# Nanobody variants against a bacterial CENP-V/GFA domain-containing protein

Target sequence: MVTRRAECSCGQLSATCVGEPVRISVCHCLDCKRRTGSAFSFNVRFAEDGVSVQGRSAQFTRIGEAGGRVTYSFCPDCGTTVHYRIDVQPGVIAIPVGAFADPSFPPLFQSFYHDSRRCEWVEIRTEPLATFG

Starting nanobody, numbered sequentially along the chain: EVQLVESGGRLVRTGGSLRLSCAASGSISSIFIIGWFRQAPGKEREVVALIYPTVGHPWHADFVKGRFTISRDNAKNTVYLQMNSLKPEDTAVYYCAAYLFSPDRLYWGQGTQVTVSS

All structures and binding effects described here are computed predictions, not measurements.

## Across the three binding loops

What does His57Ile, in the nanobody's CDR2 loop, do to the starting design?

Prediction: It diminishes binding. Neither version can be placed reliably on the target, so contacts cannot explain the difference. The start remains the working design.

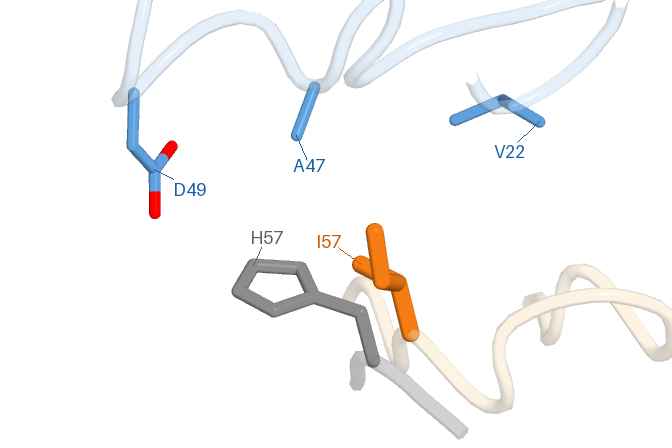
His57Ile, with the old side chain gray, the new one orange, and target Val22, Ala47 and Asp49 blue. Each close-up shows one of several predicted models, with close polar atoms joined by dashes; some don't hold up in repeat predictions, and the text doesn't count them.

How does Phe32Asp in CDR1 fare alongside Tyr52Ile in CDR2?

Prediction: The pair is expected to diminish binding and is dropped. Two aromatic rings are removed, but without a dependable pose their roles are unclear.

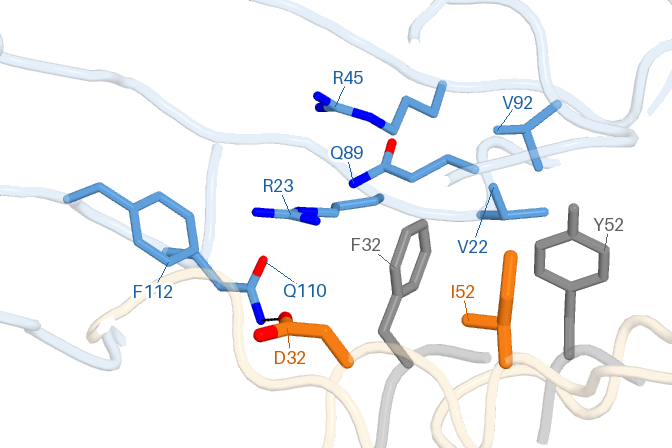
Phe32Asp and Tyr52Ile, with target Arg23, Arg45, Gln89 and Val92.

What follows from Ser102Lys in CDR3?

Prediction: Modelled binding diminishes, so serine stays. A small polar side chain becomes long and positive, though the complex is too uncertain to show why that matters.

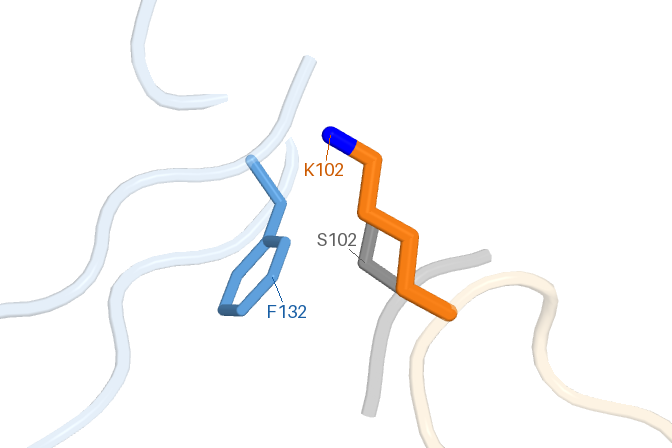
Ser102Lys, with target Phe132.

What if Ile33Trp in CDR1 accompanies Leu50Asn in CDR2?

Prediction: This mutant is computed to diminish binding and is set aside. One site gains bulk and the other polarity, still with no trustworthy contacts to interpret.

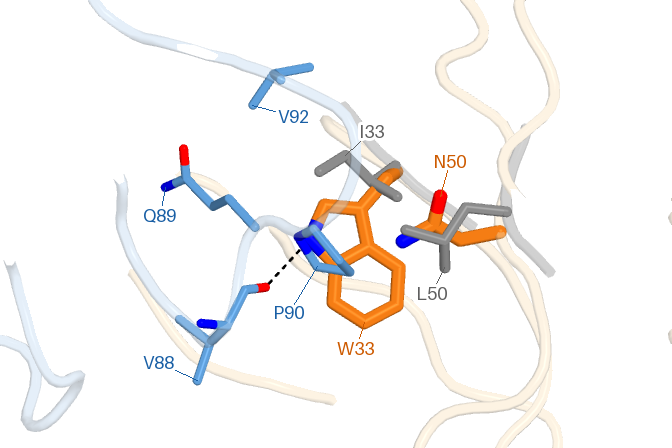
Ile33Trp and Leu50Asn, with target Val88, Gln89, Pro90 and Val92.

How do Ile33Leu in CDR1 and Tyr99Met in CDR3 act together?

Prediction: They boost binding, and the mutant becomes the working design. The nanobody now has a well-defined pose, with Leu33 against target Gln89 and Met99 against target Val88 and Gln89. Flexible methionine may fit this patch more easily than a tyrosine ring, but neither replacement is tested alone.

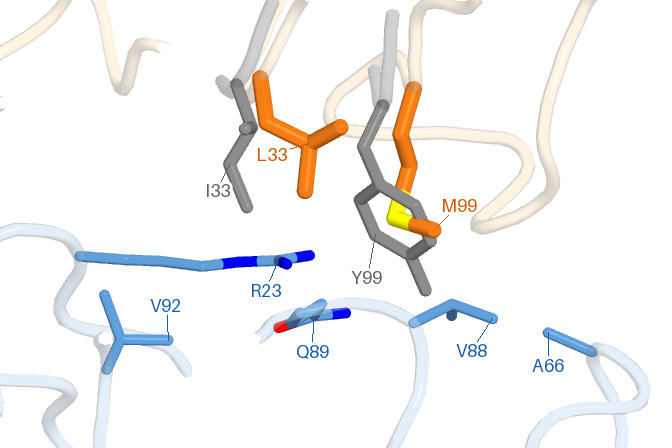
Tyr99Met and Ile33Leu, with target Val88, Gln89 and Val92.

## CDR3 and target Arg23

What is the effect of Asp104Pro in CDR3?

Prediction: Computed binding diminishes sharply, and aspartate is kept. Asp104 forms a salt bridge with target Arg23 in the working design, whereas the mutant has no reliable pose. Proline removes the charge and restricts the backbone, and either change could be responsible.

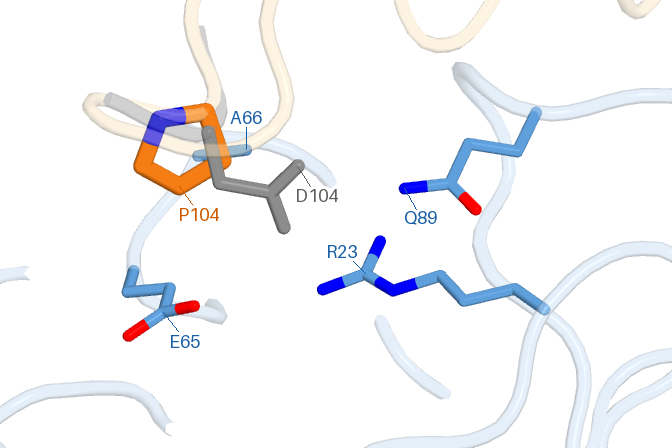
Asp104Pro, with target Arg23, Glu65, Ala66 and Gln89.

What about Phe101Tyr with Asp104Val, both in CDR3?

Prediction: The pair greatly diminishes modelled binding and is discarded. Phe101 makes a backbone hydrogen bond to target Arg23 and rests against that residue and target Gln110. The mutant's placement is uncertain. Valine cannot keep the Asp104 salt bridge, but its effect cannot be separated from that of tyrosine's added hydroxyl.

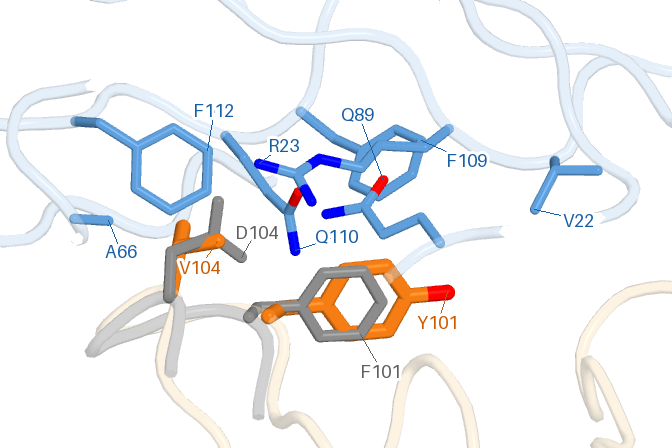
Phe101Tyr and Asp104Val, with target Arg23, Gln110 and Phe112.

## Around the target's Val88 to Gly91 loop

Where do Leu33Thr in CDR1 and His57Tyr in CDR2 lead?

Prediction: Binding is expected to stay about the same, and the working design is unchanged. Thr33 gives up leucine's contact with target Gln89. Tyr57 keeps histidine's contact with target Ala47, adds packing against target Asp49 and Gly91, and hydrogen-bonds to the Gly91 backbone. The gain and loss may cancel, or both may matter little.

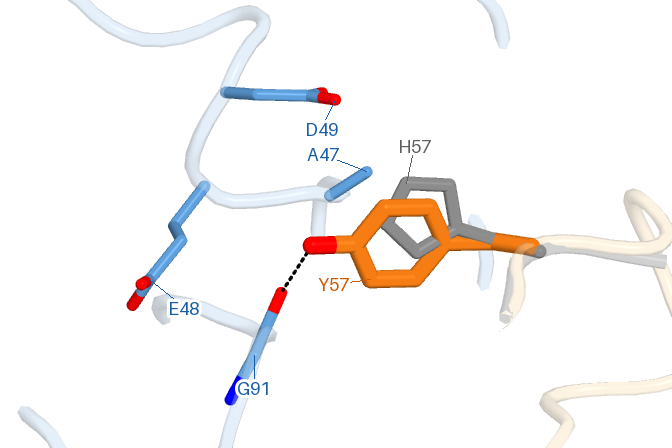
His57Tyr, with target Ala47, Glu48, Asp49 and Gly91.

What happens when Leu33Ala in CDR1 joins Leu106Tyr in CDR3?

Prediction: The combination boosts computed binding, and both replacements enter the working design. Ala33 loses the contact with target Gln89. Leu106 had no consistent partner, while Tyr106 lies against target Val88 and hydrogen-bonds to its backbone. A ring bearing a hydroxyl plausibly suits this mix of nonpolar side chain and polar backbone, although alanine may also contribute.

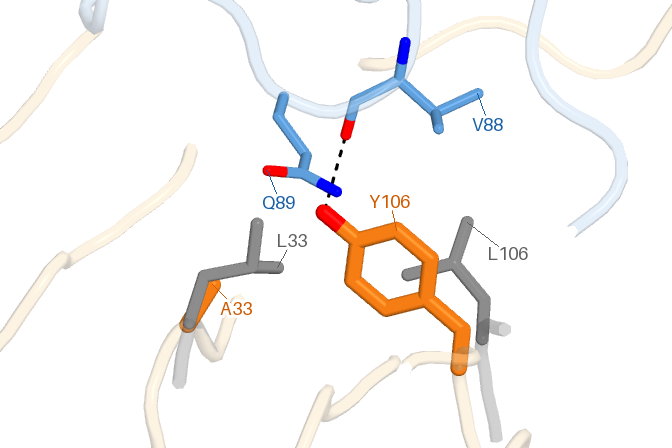
Leu106Tyr and Leu33Ala, with target Val88 and Gln89.

How does the design respond to Tyr52Ile in CDR2 plus Phe101His in CDR3?

Prediction: Binding diminishes steeply in the model, so neither is kept. Tyr52 hydrogen-bonds to the backbone of target Gln89 and Pro90 and packs against target Pro90 and Val92. Isoleucine has no hydroxyl for such bonds, and histidine offers target Arg23 and Gln110 a smaller, more polar ring. The mutant lacks a dependable pose, and either replacement could be the cause.

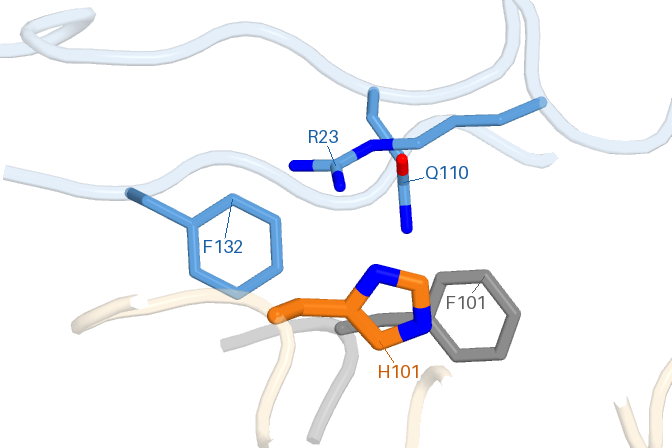
Phe101His, with target Arg23, Gln110 and Phe132.

What comes of Leu50Lys in CDR2 with Tyr106Arg in CDR3?

Prediction: They are expected to diminish binding severely and are dropped. Leu50 and Tyr106 cover target Pro90 and Val88, respectively. Positive charges probably suit these nonpolar partners poorly, though the mutant cannot be positioned well enough to check.

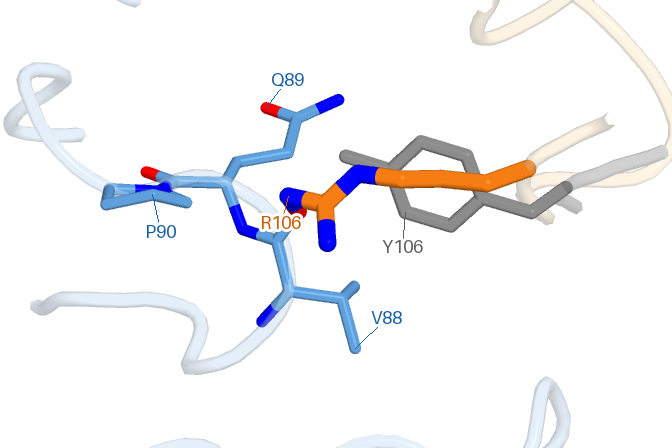
Tyr106Arg, with target Val88, Gln89 and Pro90.

And Leu50Phe in CDR2 with Asp104Ser in CDR3?

Prediction: Modelled binding diminishes, and the working design stands. Phe50 still meets target Pro90, but Ser104 only grazes target Ala66 in place of the salt bridge to target Arg23. Nanobody Val47 also loses touch with target Pro90, while Met99 gains contact with target Val88. The missing charge or the larger ring could account for the decline.

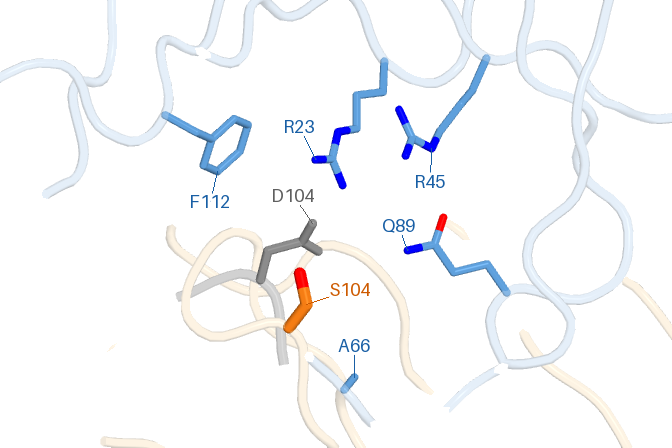
Asp104Ser, with target Arg23, Arg45, Ala66 and Phe112.

## CDR3 residues 101 to 106

What do Phe101Asn and Tyr106Arg do as a pair?

Prediction: They diminish computed binding and are not retained. Asn101 keeps the backbone bond to target Arg23, hydrogen-bonds to target Gln110 and touches both it and target Phe132, but no longer packs against Arg23. Arg106 exchanges tyrosine's hold on target Val88 for a bond to the backbone of target Ala66. Nearby, Pro103 gains contact with target Phe112 as Ser102 loses target Phe132. The new polar bonds seem not to repay the lost aromatic packing.

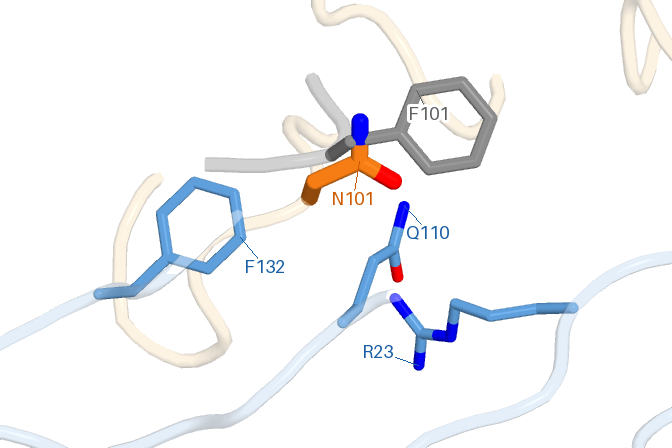
Phe101Asn, with target Arg23, Gln110 and Phe132.

What does Pro103Ser do by itself?

Prediction: It strongly boosts binding in the model and joins the working design. Pro103 had no lasting contact, whereas Ser103 makes a backbone hydrogen bond to target Arg23, as Leu100 now does too. Nanobody Arg105 gains a bond to the backbone of target Glu65 and packing against target Ala66. Removing proline frees a backbone NH and loosens the chain, which probably lets the loop settle more closely onto the target.

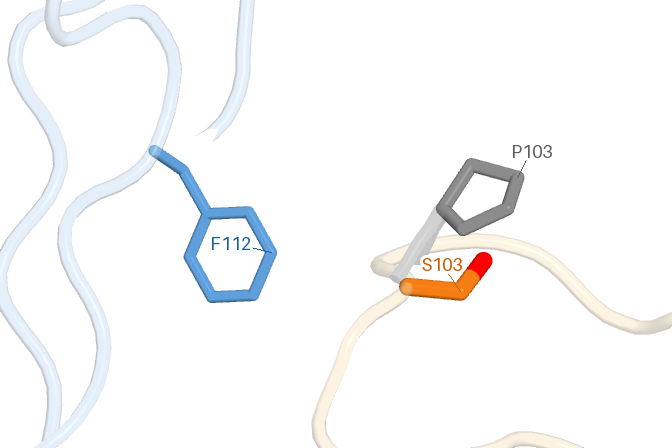
Pro103Ser, with target Phe112.

How does Asp104Leu fare with Tyr106Arg?

Prediction: Expected binding diminishes drastically, and the mutant is rejected. In the working design, Asp104 now lies against target Ala66 and Phe112 rather than pairing with target Arg23, so a broken salt bridge is an unlikely explanation. Losing tyrosine's contacts with target Val88 may matter, but the mutant's pose is too uncertain to say.

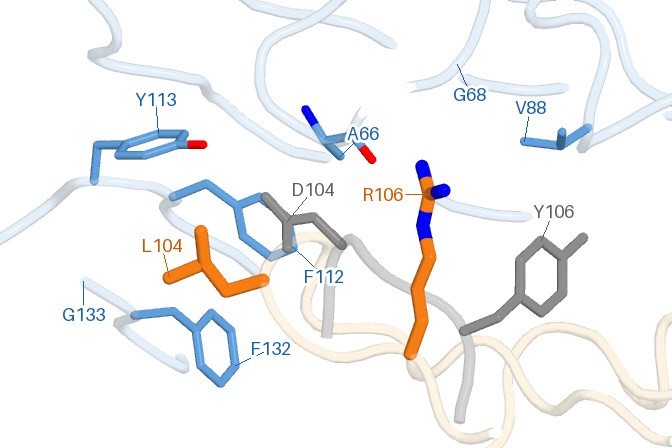
Asp104Leu and Tyr106Arg laid onto the earlier design's pose, with target Ala66, Val88 and Phe112.

What if Asp104Glu is combined with Tyr106Gly?

Prediction: Together they greatly diminish modelled binding, and neither is carried forward. Glu104 trades packing against target Ala66 and Phe112 for a salt bridge with target Arg45, while Gly106 has no side chain to reach target Val88. The bonds from Ser103 to target Arg23 and from Arg105 to target Glu65 also disappear. One new charge pair apparently cannot offset these losses.

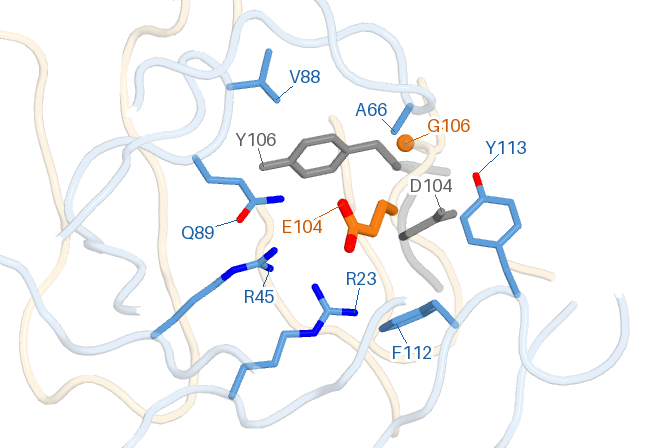
Asp104Glu and Tyr106Gly, with target Arg23, Arg45, Ala66 and Val88.

What is the effect of Tyr106Glu alone?

Prediction: It is computed to diminish binding, so tyrosine stays. Glutamate only brushes target Val88, without the backbone hydrogen bond. Phe101 shifts its backbone bond from target Arg23 to target Gln110, Ser103 loses its bond to target Arg23, and Ser102 leaves target Phe132. This suggests that Tyr106 helps position the rest of CDR3.

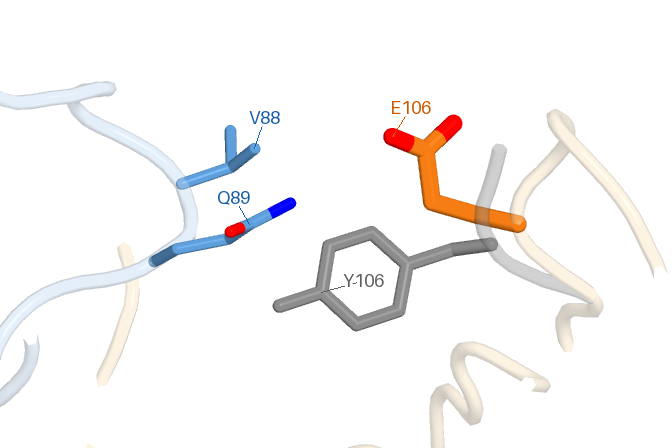
Tyr106Glu, with target Val88 and Gln89.

## The whole interface

The best design carries Ile33Ala, Tyr99Met, Pro103Ser and Leu106Tyr, which together are predicted to boost binding greatly over the start.

Its sequence: EVQLVESGGRLVRTGGSLRLSCAASGSISSIFAIGWFRQAPGKEREVVALIYPTVGHPWHADFVKGRFTISRDNAKNTVYLQMNSLKPEDTAVYYCAAMLFSSDRYYWGQGTQVTVSS

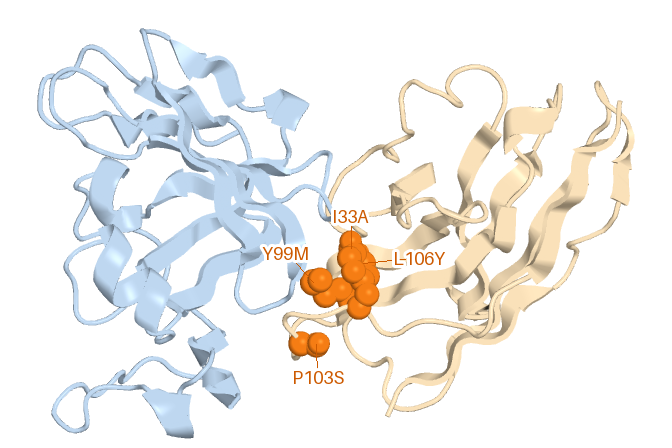
The final complex, with the target pale blue, the nanobody pale orange and the side chains that differ from the start as orange spheres.

The predictions favor nonpolar and aromatic side chains around the target's Val88 to Gly91 loop. Nanobody Phe37 and Tyr106 cover target Val88, Met99 meets target Gln89, and Val47, Leu50, Tyr52 and Trp59 surround target Pro90. Tyrosine seems especially suitable at 52 and 106, where it both packs and bonds to the target backbone. Position 33 can be small.

Around target Arg23, they favor phenylalanine packing from nanobody positions 32 and 101, and backbone hydrogen bonds from 100, 101 and 103, with serine preferred to proline at 103. Ser102 against target Phe132, Asp104 and Arg105 against target Ala66, and His57 bonded to target Asp49 extend the interface.

They disfavor isoleucine at 57, lysine at 102, proline at 104 and glutamate at 106, each tested alone. Paired replacements also argue, less directly, against a charge at 50, arginine or glycine at 106, giving up aspartate at 104, and replacing the aromatic residues at 32, 52 and 101.